Edits to a minibinder against ribonuclease VapC

The target was ribonuclease VapC from the Terrabacteria group: MSIFIADETGRPLDAAALPDELAVSVITIGELRAGVLAAADVTTRDRRLRTLTAALELDPIPIDTPVAEHWAKLRVALRDRGLRMGVNDSWIAATALALDVPVLTQDDGFPTLDELRVLRA

The starting minibinder was: SLSPSFIVKIGDEWYAMMINLDDDDDDDDDDDEYDLFPEAIRLLLQAIRENPGDPEEAFASFIEMMKEAKSN

The two are predicted to dock like this:
Amino acid sequence: MSIFIADETGRPLDAAALPDELAVSVITIGELRAGVLAAADVTTRDRRLRTLTAALELDPIPIDTPVAEHWAKLRVALRDRGLRMGVNDSWIAATALALDVPVLTQDDGFPTLDELRVLRA
Amino acid sequence: SLSPSFIVKIGDEWYAMMINLDDDDDDDDDDDEYDLFPEAIRLLLQAIRENPGDPEEAFASFIEMMKEAKSN
Repeated sequence: MSIFIADETGRPLDAAALPDELAVSVITIGELRAGVLAAADVTTRDRRLRTLTAALELDPIPIDTPVAEHWAKLRVALRDRGLRMGVNDSWIAATALALDVPVLTQDDGFPTLDELRVLRA
Repeated sequence: SLSPSFIVKIGDEWYAMMINLDDDDDDDDDDDEYDLFPEAIRLLLQAIRENPGDPEEAFASFIEMMKEAKSN
């Protein structure tokens, strides 16, 4: 669990440093790959493939059993309250829950749930 | 929503940034947003550097810069 937040060696991160720790969900990798596949011309496809390659170097966070369990809880909580979240967003939010990190969003339409810490800008 | 999403450390804390940059056109054309990822990384790091230890201000600044980049 904590491995996803530490650097690749597992060492504690320096709190005063500029962020050199950036990660993406495997869901974001899927979205970037869809962009490569959807490209209308070779130039666009090449640019998007370079982007995907860079994102893959970030060691994307997989969907494992803890993420799936949080996703299930999130889905039921949303349904019980009549709230909606896009499918890809729900998996990314489940990843945030599994990592125990808050969500930062500017989207006033992002649902409000006690289970998910959301900071709005 | 196909806008970039990141898990990023700001100060001593990690955050999942989930942004939504659409939409004036709501046509489900996600094509332009696929191209924003490399610029998003650069702008995010710039926003964090300019707003150390202030995740809400860094995020607001990042969103502003992303909107300007998308408009160009």

All structures and changes in binding described here were computed, not measured.

The first design made the binder edits E56Q and F59M, both in helix 2, and predicted affinity rose. E56 had only grazed target L119 and A121, whereas Q56 lay against L119, R120 and A121 and hydrogen-bonded to the R120 backbone. M59 kept the phenylalanine's target partners, L104, T105, Q106 and A121, perhaps fitting them better with its flexible chain. Either edit could have been responsible, and both were carried forward as the baseline.

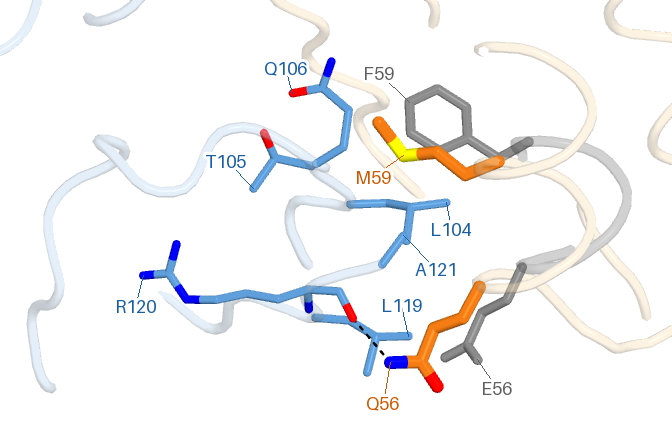
E56Q and F59M, with old side chains in gray, new ones in orange, and target L104 to Q106 and L119 to A121 in blue. In every panel, a dashed line is a polar contact in that particular model; the text counts only contacts that most of the models share.

Y34R with E39N, in helix 1, scored below the baseline. The tyrosine had rested against target E31 and hydrogen-bonded to it, while the arginine merely brushed target R48, a like charge. Position 39 had no lasting contact either way, so losing the tyrosine seemed the likelier cause.

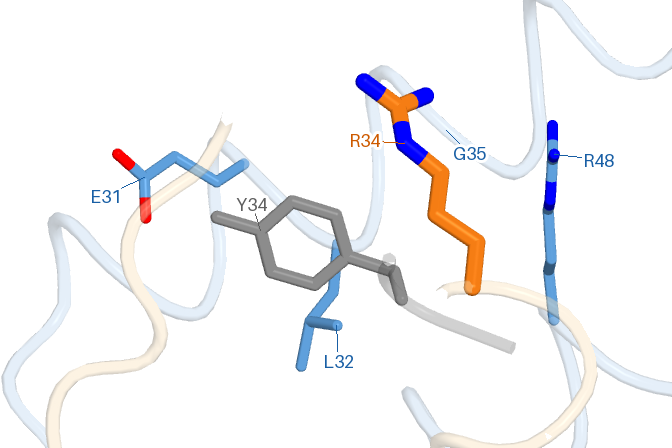
Y34R beside target E31, L32, G35 and R48.

Q46M in helix 1 and Q56D in helix 2 brought a large predicted loss. The binder could not be placed reliably, leaving no new contacts to read. Q46 had not engaged the target, while Q56 had bonded to the backbone of target R120. The shorter, charged aspartate may have been unable to fill that spot.

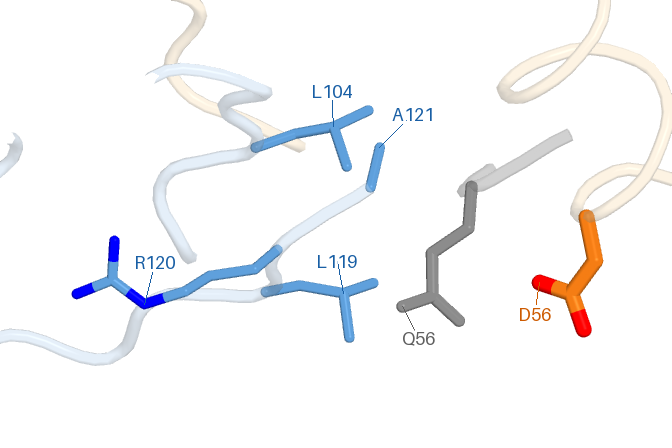
Q56D laid onto the baseline pose, near target L119, R120 and A121.

The calculation strongly disfavored L2F, in the N-terminal loop, combined with M17R in strand 2. L2 had made glancing contact with target D89, and M17 with target L104. No dependable complex emerged, and such light contacts did little to explain the loss, though a charge beside the nonpolar L104 could have been costly.

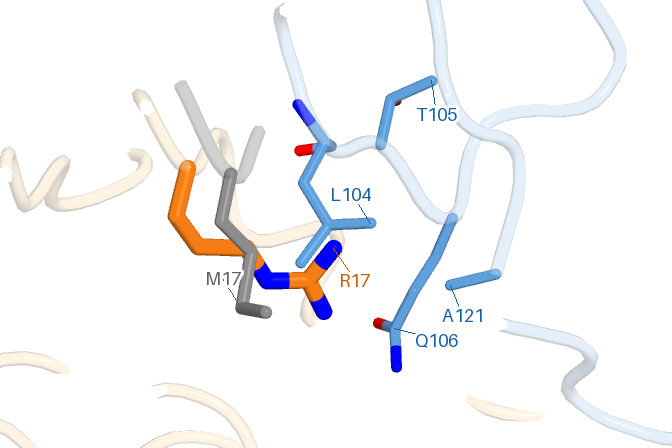
M17R near target L104, T105, Q106 and A121.

With Q46E and Q56E, computed binding stayed about level, and the baseline was kept. Position 46 remained off the target. Returning position 56 to glutamate gave up the hydrogen bond to target R120 and left only packing against A121. That bond therefore looked dispensable, hinting that F59M had mattered more in the first design, although Q46E blurred the comparison.

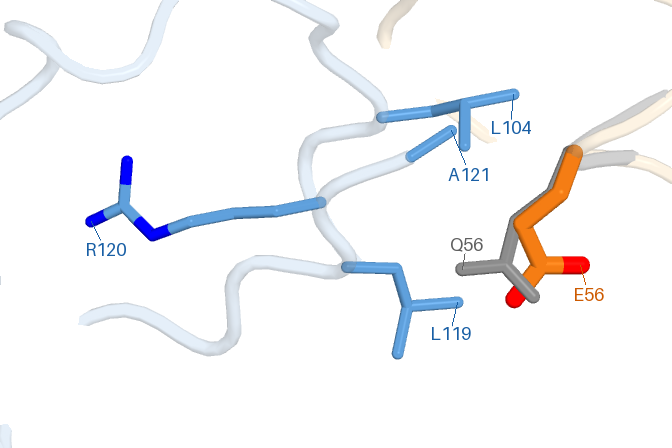
Q56E alongside target L119, R120 and A121.

Predicted affinity fell with I7Y in strand 1 and L43K in helix 1. I7 had paired its backbone with target A23 and touched A23 and I61. Tyrosine kept all this, reached target V24, S25, T95, A96 and L99, and hydrogen-bonded to the I92 backbone. Position 43 stayed out of contact, but binder D35 lost its salt bridge to target R48. The larger ring may have won its contacts at the expense of the fit elsewhere.

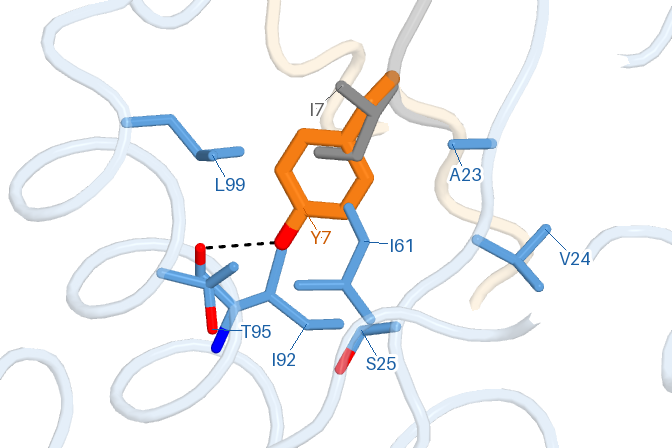
I7Y among target A23, V24, S25, I61, I92, T95 and L99.

A16V in strand 2 and R42H in helix 1 scored about even with the baseline and were not kept. Valine preserved the alanine's backbone hydrogen bonds to target P102 and L104, while its side chain met A96 instead of V103. Neither residue at 42 held a contact. A modestly larger nonpolar group at 16 appeared to be tolerated.

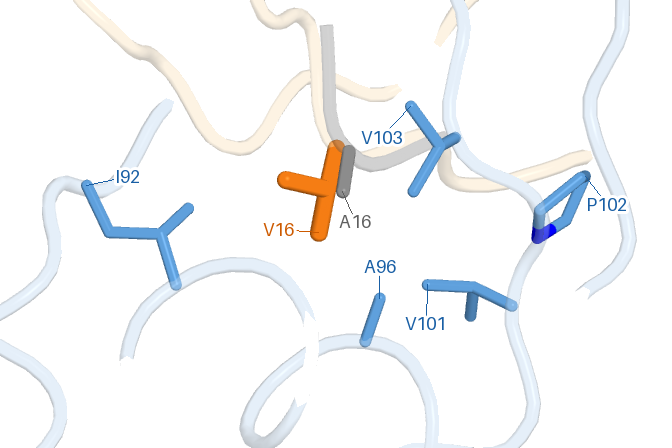
A16V with target I92, A96, P102 and V103.

I7P together with Q56E sent computed binding sharply down. The resulting placement was too uncertain to interpret. Since Q56E had been tolerated in an earlier pair, suspicion fell on the proline, which lacks an amide hydrogen and would be expected to disrupt the backbone pairing between binder strand 1 and target A23.

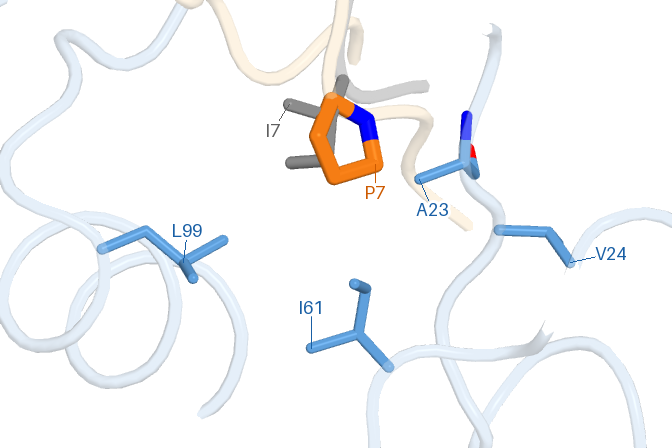
I7P near target A23, V24, I61 and L99.

D32T and R49K, both in helix 1, gave neither a predicted gain nor a loss. Neither position touched the target consistently before or after, which fitted the flat result. The baseline stood.

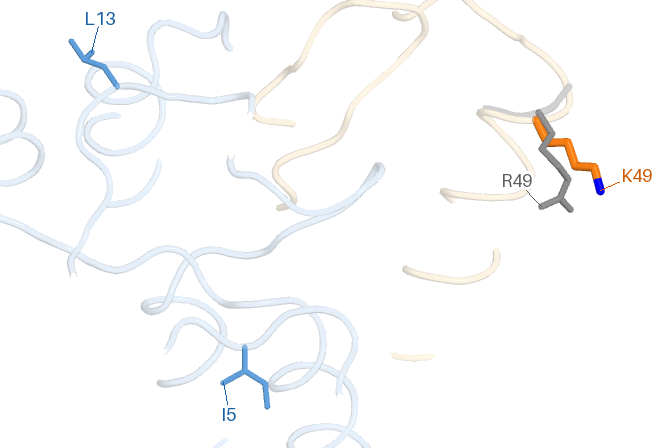
R49K with target I5 and L13.

V8N in strand 1 plus D35E in helix 1 scored far below the baseline. V8 had leaned on target L22, and D35 had formed salt bridges with target R47 and R48. A polar asparagine may have spoiled the hydrophobic contact, or the longer glutamate may have misplaced its charge. Without a trustworthy model of the complex, both remained guesses.

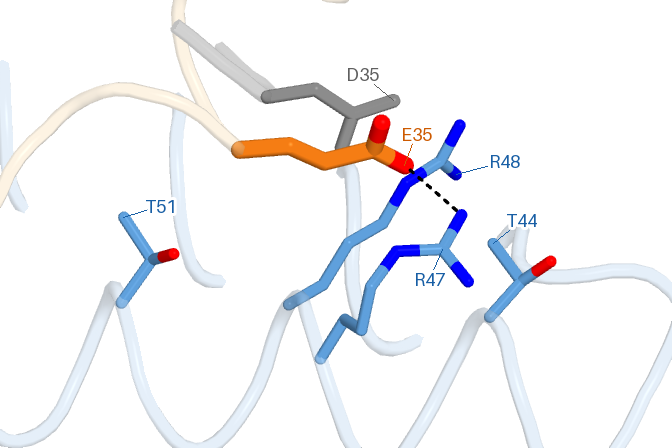
D35E facing target T44, R47, R48 and T51.

A large predicted loss followed S5F in strand 1 and M59F in helix 2. F5 kept the serine's contact with target I92, adding S25 and a hydrogen bond from its backbone to T28. F59 touched the same target residues as the methionine. Elsewhere, binder I7 stopped packing against target A23, and binder M18 lost its hydrogen bond to target T105. The rings may have displaced the strands, and the reversion may have undone the earlier gain.

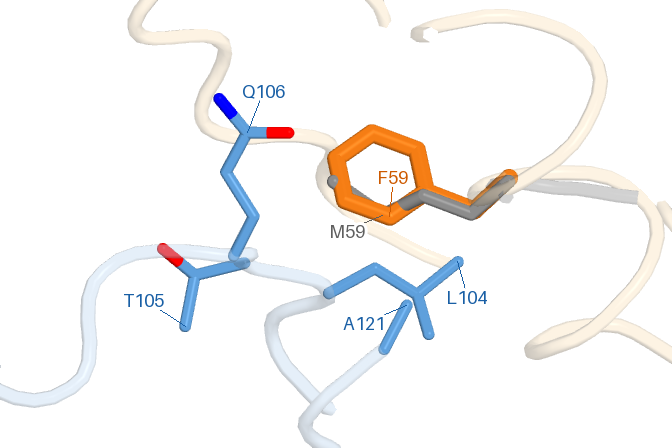
M59F against target L104, T105, Q106 and A121.

F6W in strand 1 and L45F in helix 1 were disfavored by the calculation. Tryptophan covered target L22 and V24, just as phenylalanine had. L45 had skimmed target L18 and E21, whereas F45 settled against target I5 and L22. Binder I7 lost touch with target I61, so two bulkier groups around L22 may have nudged the strand.

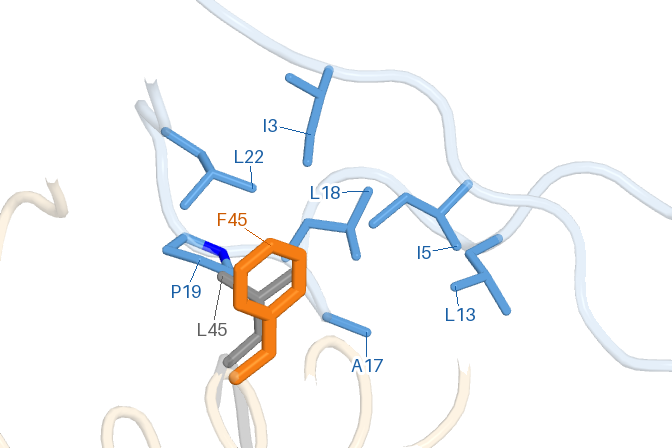
L45F near target I5, L18, P19 and L22.

Predicted affinity hardly moved with N20F, in the loop after strand 2, and L45Q, so neither was adopted. F20 retained the asparagine's backbone hydrogen bond to target Q106 and its contact with D107, and added D89 and F110. Q45 gave up the leucine's faint contacts. The extra packing was either worth little or offset by the other edit.

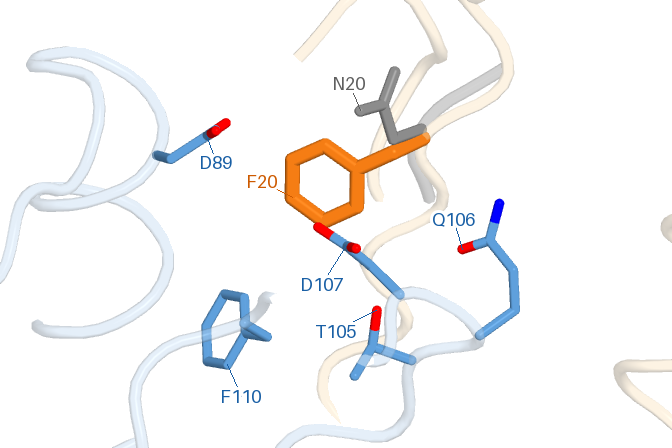
N20F beside target D89, Q106, D107 and F110.

For A16F and M18R, both in strand 2, computed binding went down steeply. F16 kept its backbone pairing and extended beyond target V103 to I92, T95 and A96. R18 formed a salt bridge with target D89 but lost the methionine's packing against I92 and V103 and its backbone bond to T105. Crowding at 16, a charge in a largely nonpolar patch, or both could have outweighed the new interactions.

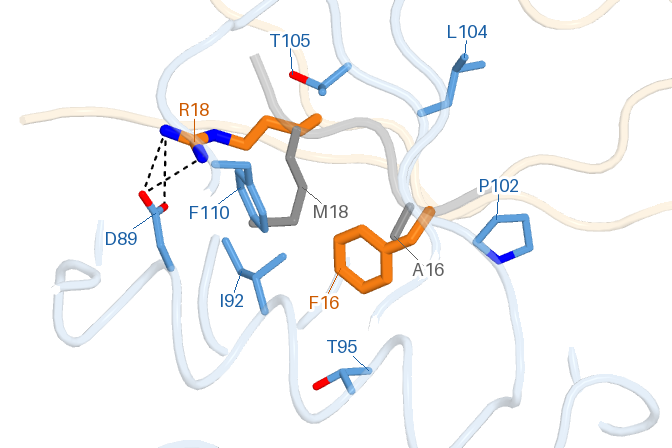
A16F and M18R among target D89, I92, T95, L104 and F110.

N20H in the loop and D32E in helix 1 left the prediction essentially unchanged, and the baseline stayed. Histidine exchanged the asparagine's contacts with target Q106 and D107 for a hydrogen bond to D89, while binder M18 lost its bond to target T105. Position 32 still made no persistent contact. The loop seemed able to swap partners at little cost.

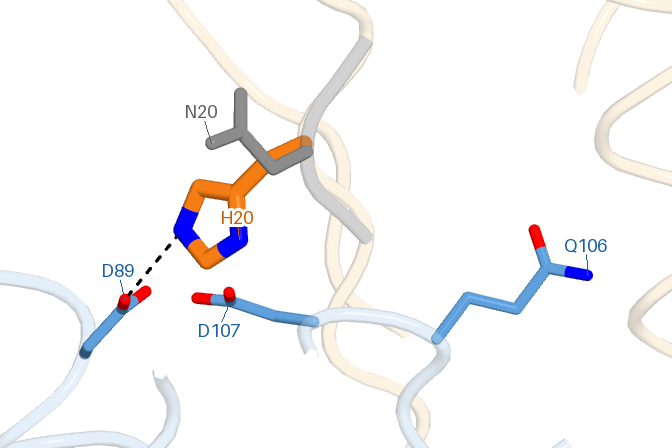
N20H with target D89, Q106 and D107.

K9R in strand 1 and L45R in helix 1 scored on a par with the baseline and were set aside. Like lysine, R9 lay against target E21 and paired with its backbone, as expected of a conservative swap. R45 only grazed target L22, replacing the leucine's similarly marginal contacts.

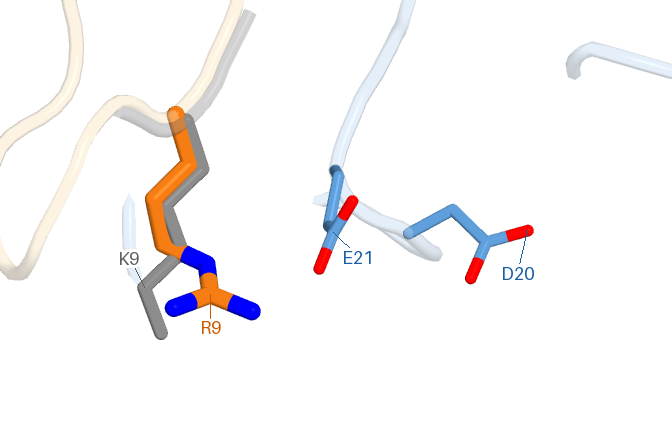
K9R next to target D20 and E21.

The calculation was indifferent to E39V and R42P in helix 1, and neither was carried forward. Both positions remained clear of the target. Binder Y34 picked up target A34, while binder N20 let go of target Q106 and D107. Proline often disturbs a helix, but no net penalty showed here.

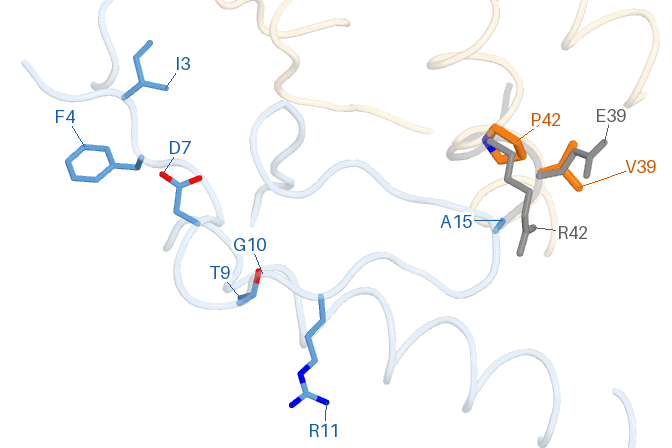
E39V and R42P, with target I3, F4, D7 and R11.

Predicted affinity fell a long way with V8H and K9R in strand 1. No credible binding arrangement was found. K9R had been tolerated in another pair, which pointed toward the loss of valine against target L22. As with V8N, a more polar residue at 8 accompanied a large loss, though neither edit was tested alone.

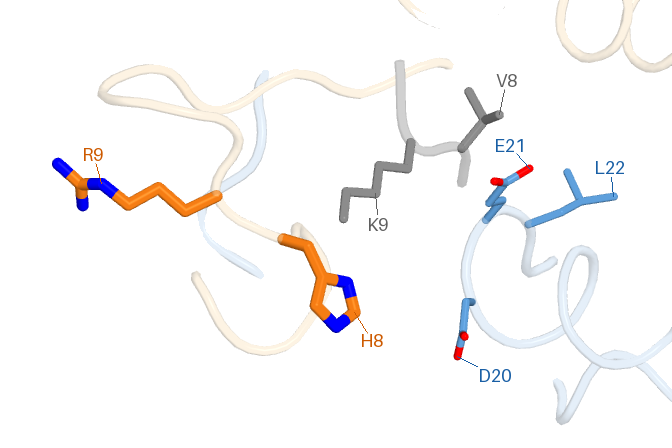
V8H and K9R laid onto the baseline pose, by target D20, E21 and L22.

W14H in strand 2 and A60R in helix 2 produced a predicted gain and became the new baseline. Tryptophan had lain against target D20, E21 and V101. The smaller histidine kept V101, met L18 and P19, and hydrogen-bonded to the P19 backbone. R60 reached target A121, which alanine had not. The binder's N-terminal stretch also engaged further, with L2 touching target L32, the S3 backbone bonding to target E31, and S5 pairing with the backbone of target S25. These gains apparently outweighed the loss of binder I7's packing against target A23 and binder M18's contacts with target V103 and L104. The two edits' shares could not be separated.

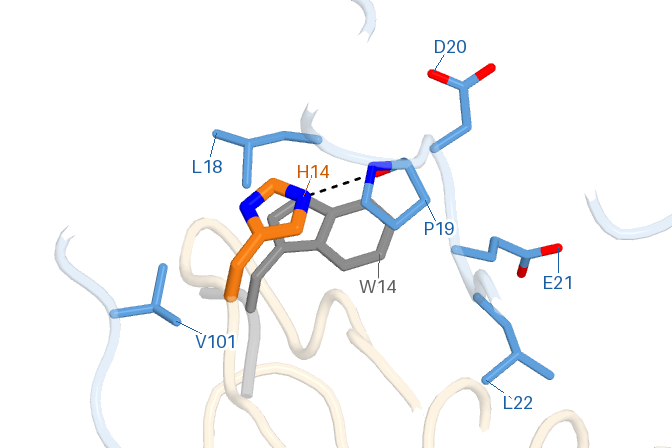
W14H among target L18, P19, D20, E21 and V101.

That design, carrying W14H, E56Q, F59M and A60R, was the best overall. It scored far above the start, and its interface was predicted with confidence.

Its sequence was: SLSPSFIVKIGDEHYAMMINLDDDDDDDDDDDEYDLFPEAIRLLLQAIRENPGDPQEAMRSFIEMMKEAKSN

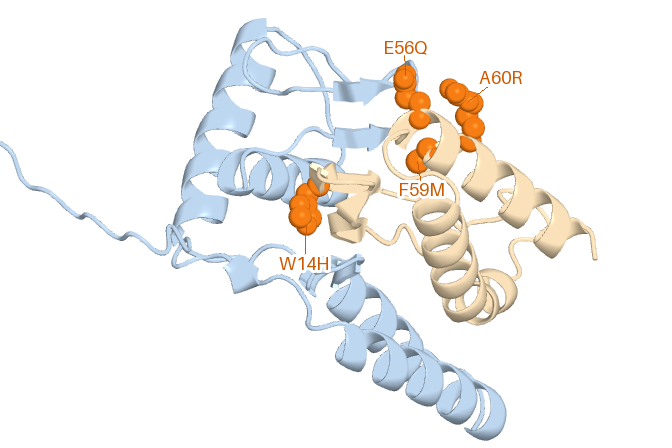
The whole final complex, with the target in pale blue, the binder in pale orange and side chains that differ from the start as orange spheres.

Overall, the predictions favored a binder that paired two strands with the target's backbone: binder S5, I7 and K9 with target S25, A23 and E21, and binder A16 with target P102 and L104. The preferred side chains there were nonpolar and not oversized, with F6 and V8 on target L22, isoleucine at 7, alanine or valine at 16, and M18 against target I92. Histidine at 14, reaching the backbone of target P19, was favored together with arginine at 60.

In helix 1, the favored design kept aromatic Y34 and F37 against target L32, and acidic D31 and D35 opposite target R48 and R47. In helix 2, it placed a flexible methionine at 59 against target L104 to Q106, while glutamine or glutamate appeared acceptable at 56. Binder positions 20, 32 and 42 took varied residues with little predicted effect.

Bearing in mind that every edit came paired with another, the predictions argued against proline at 7, polar residues at 8, arginine at 17, 18 or 34, aspartate at 56, and larger aromatic rings at 5, 6, 7 or 16. Several disfavored designs added contacts at the edited site, so preserving the fit of the strands seemed to matter more than touching more of the target.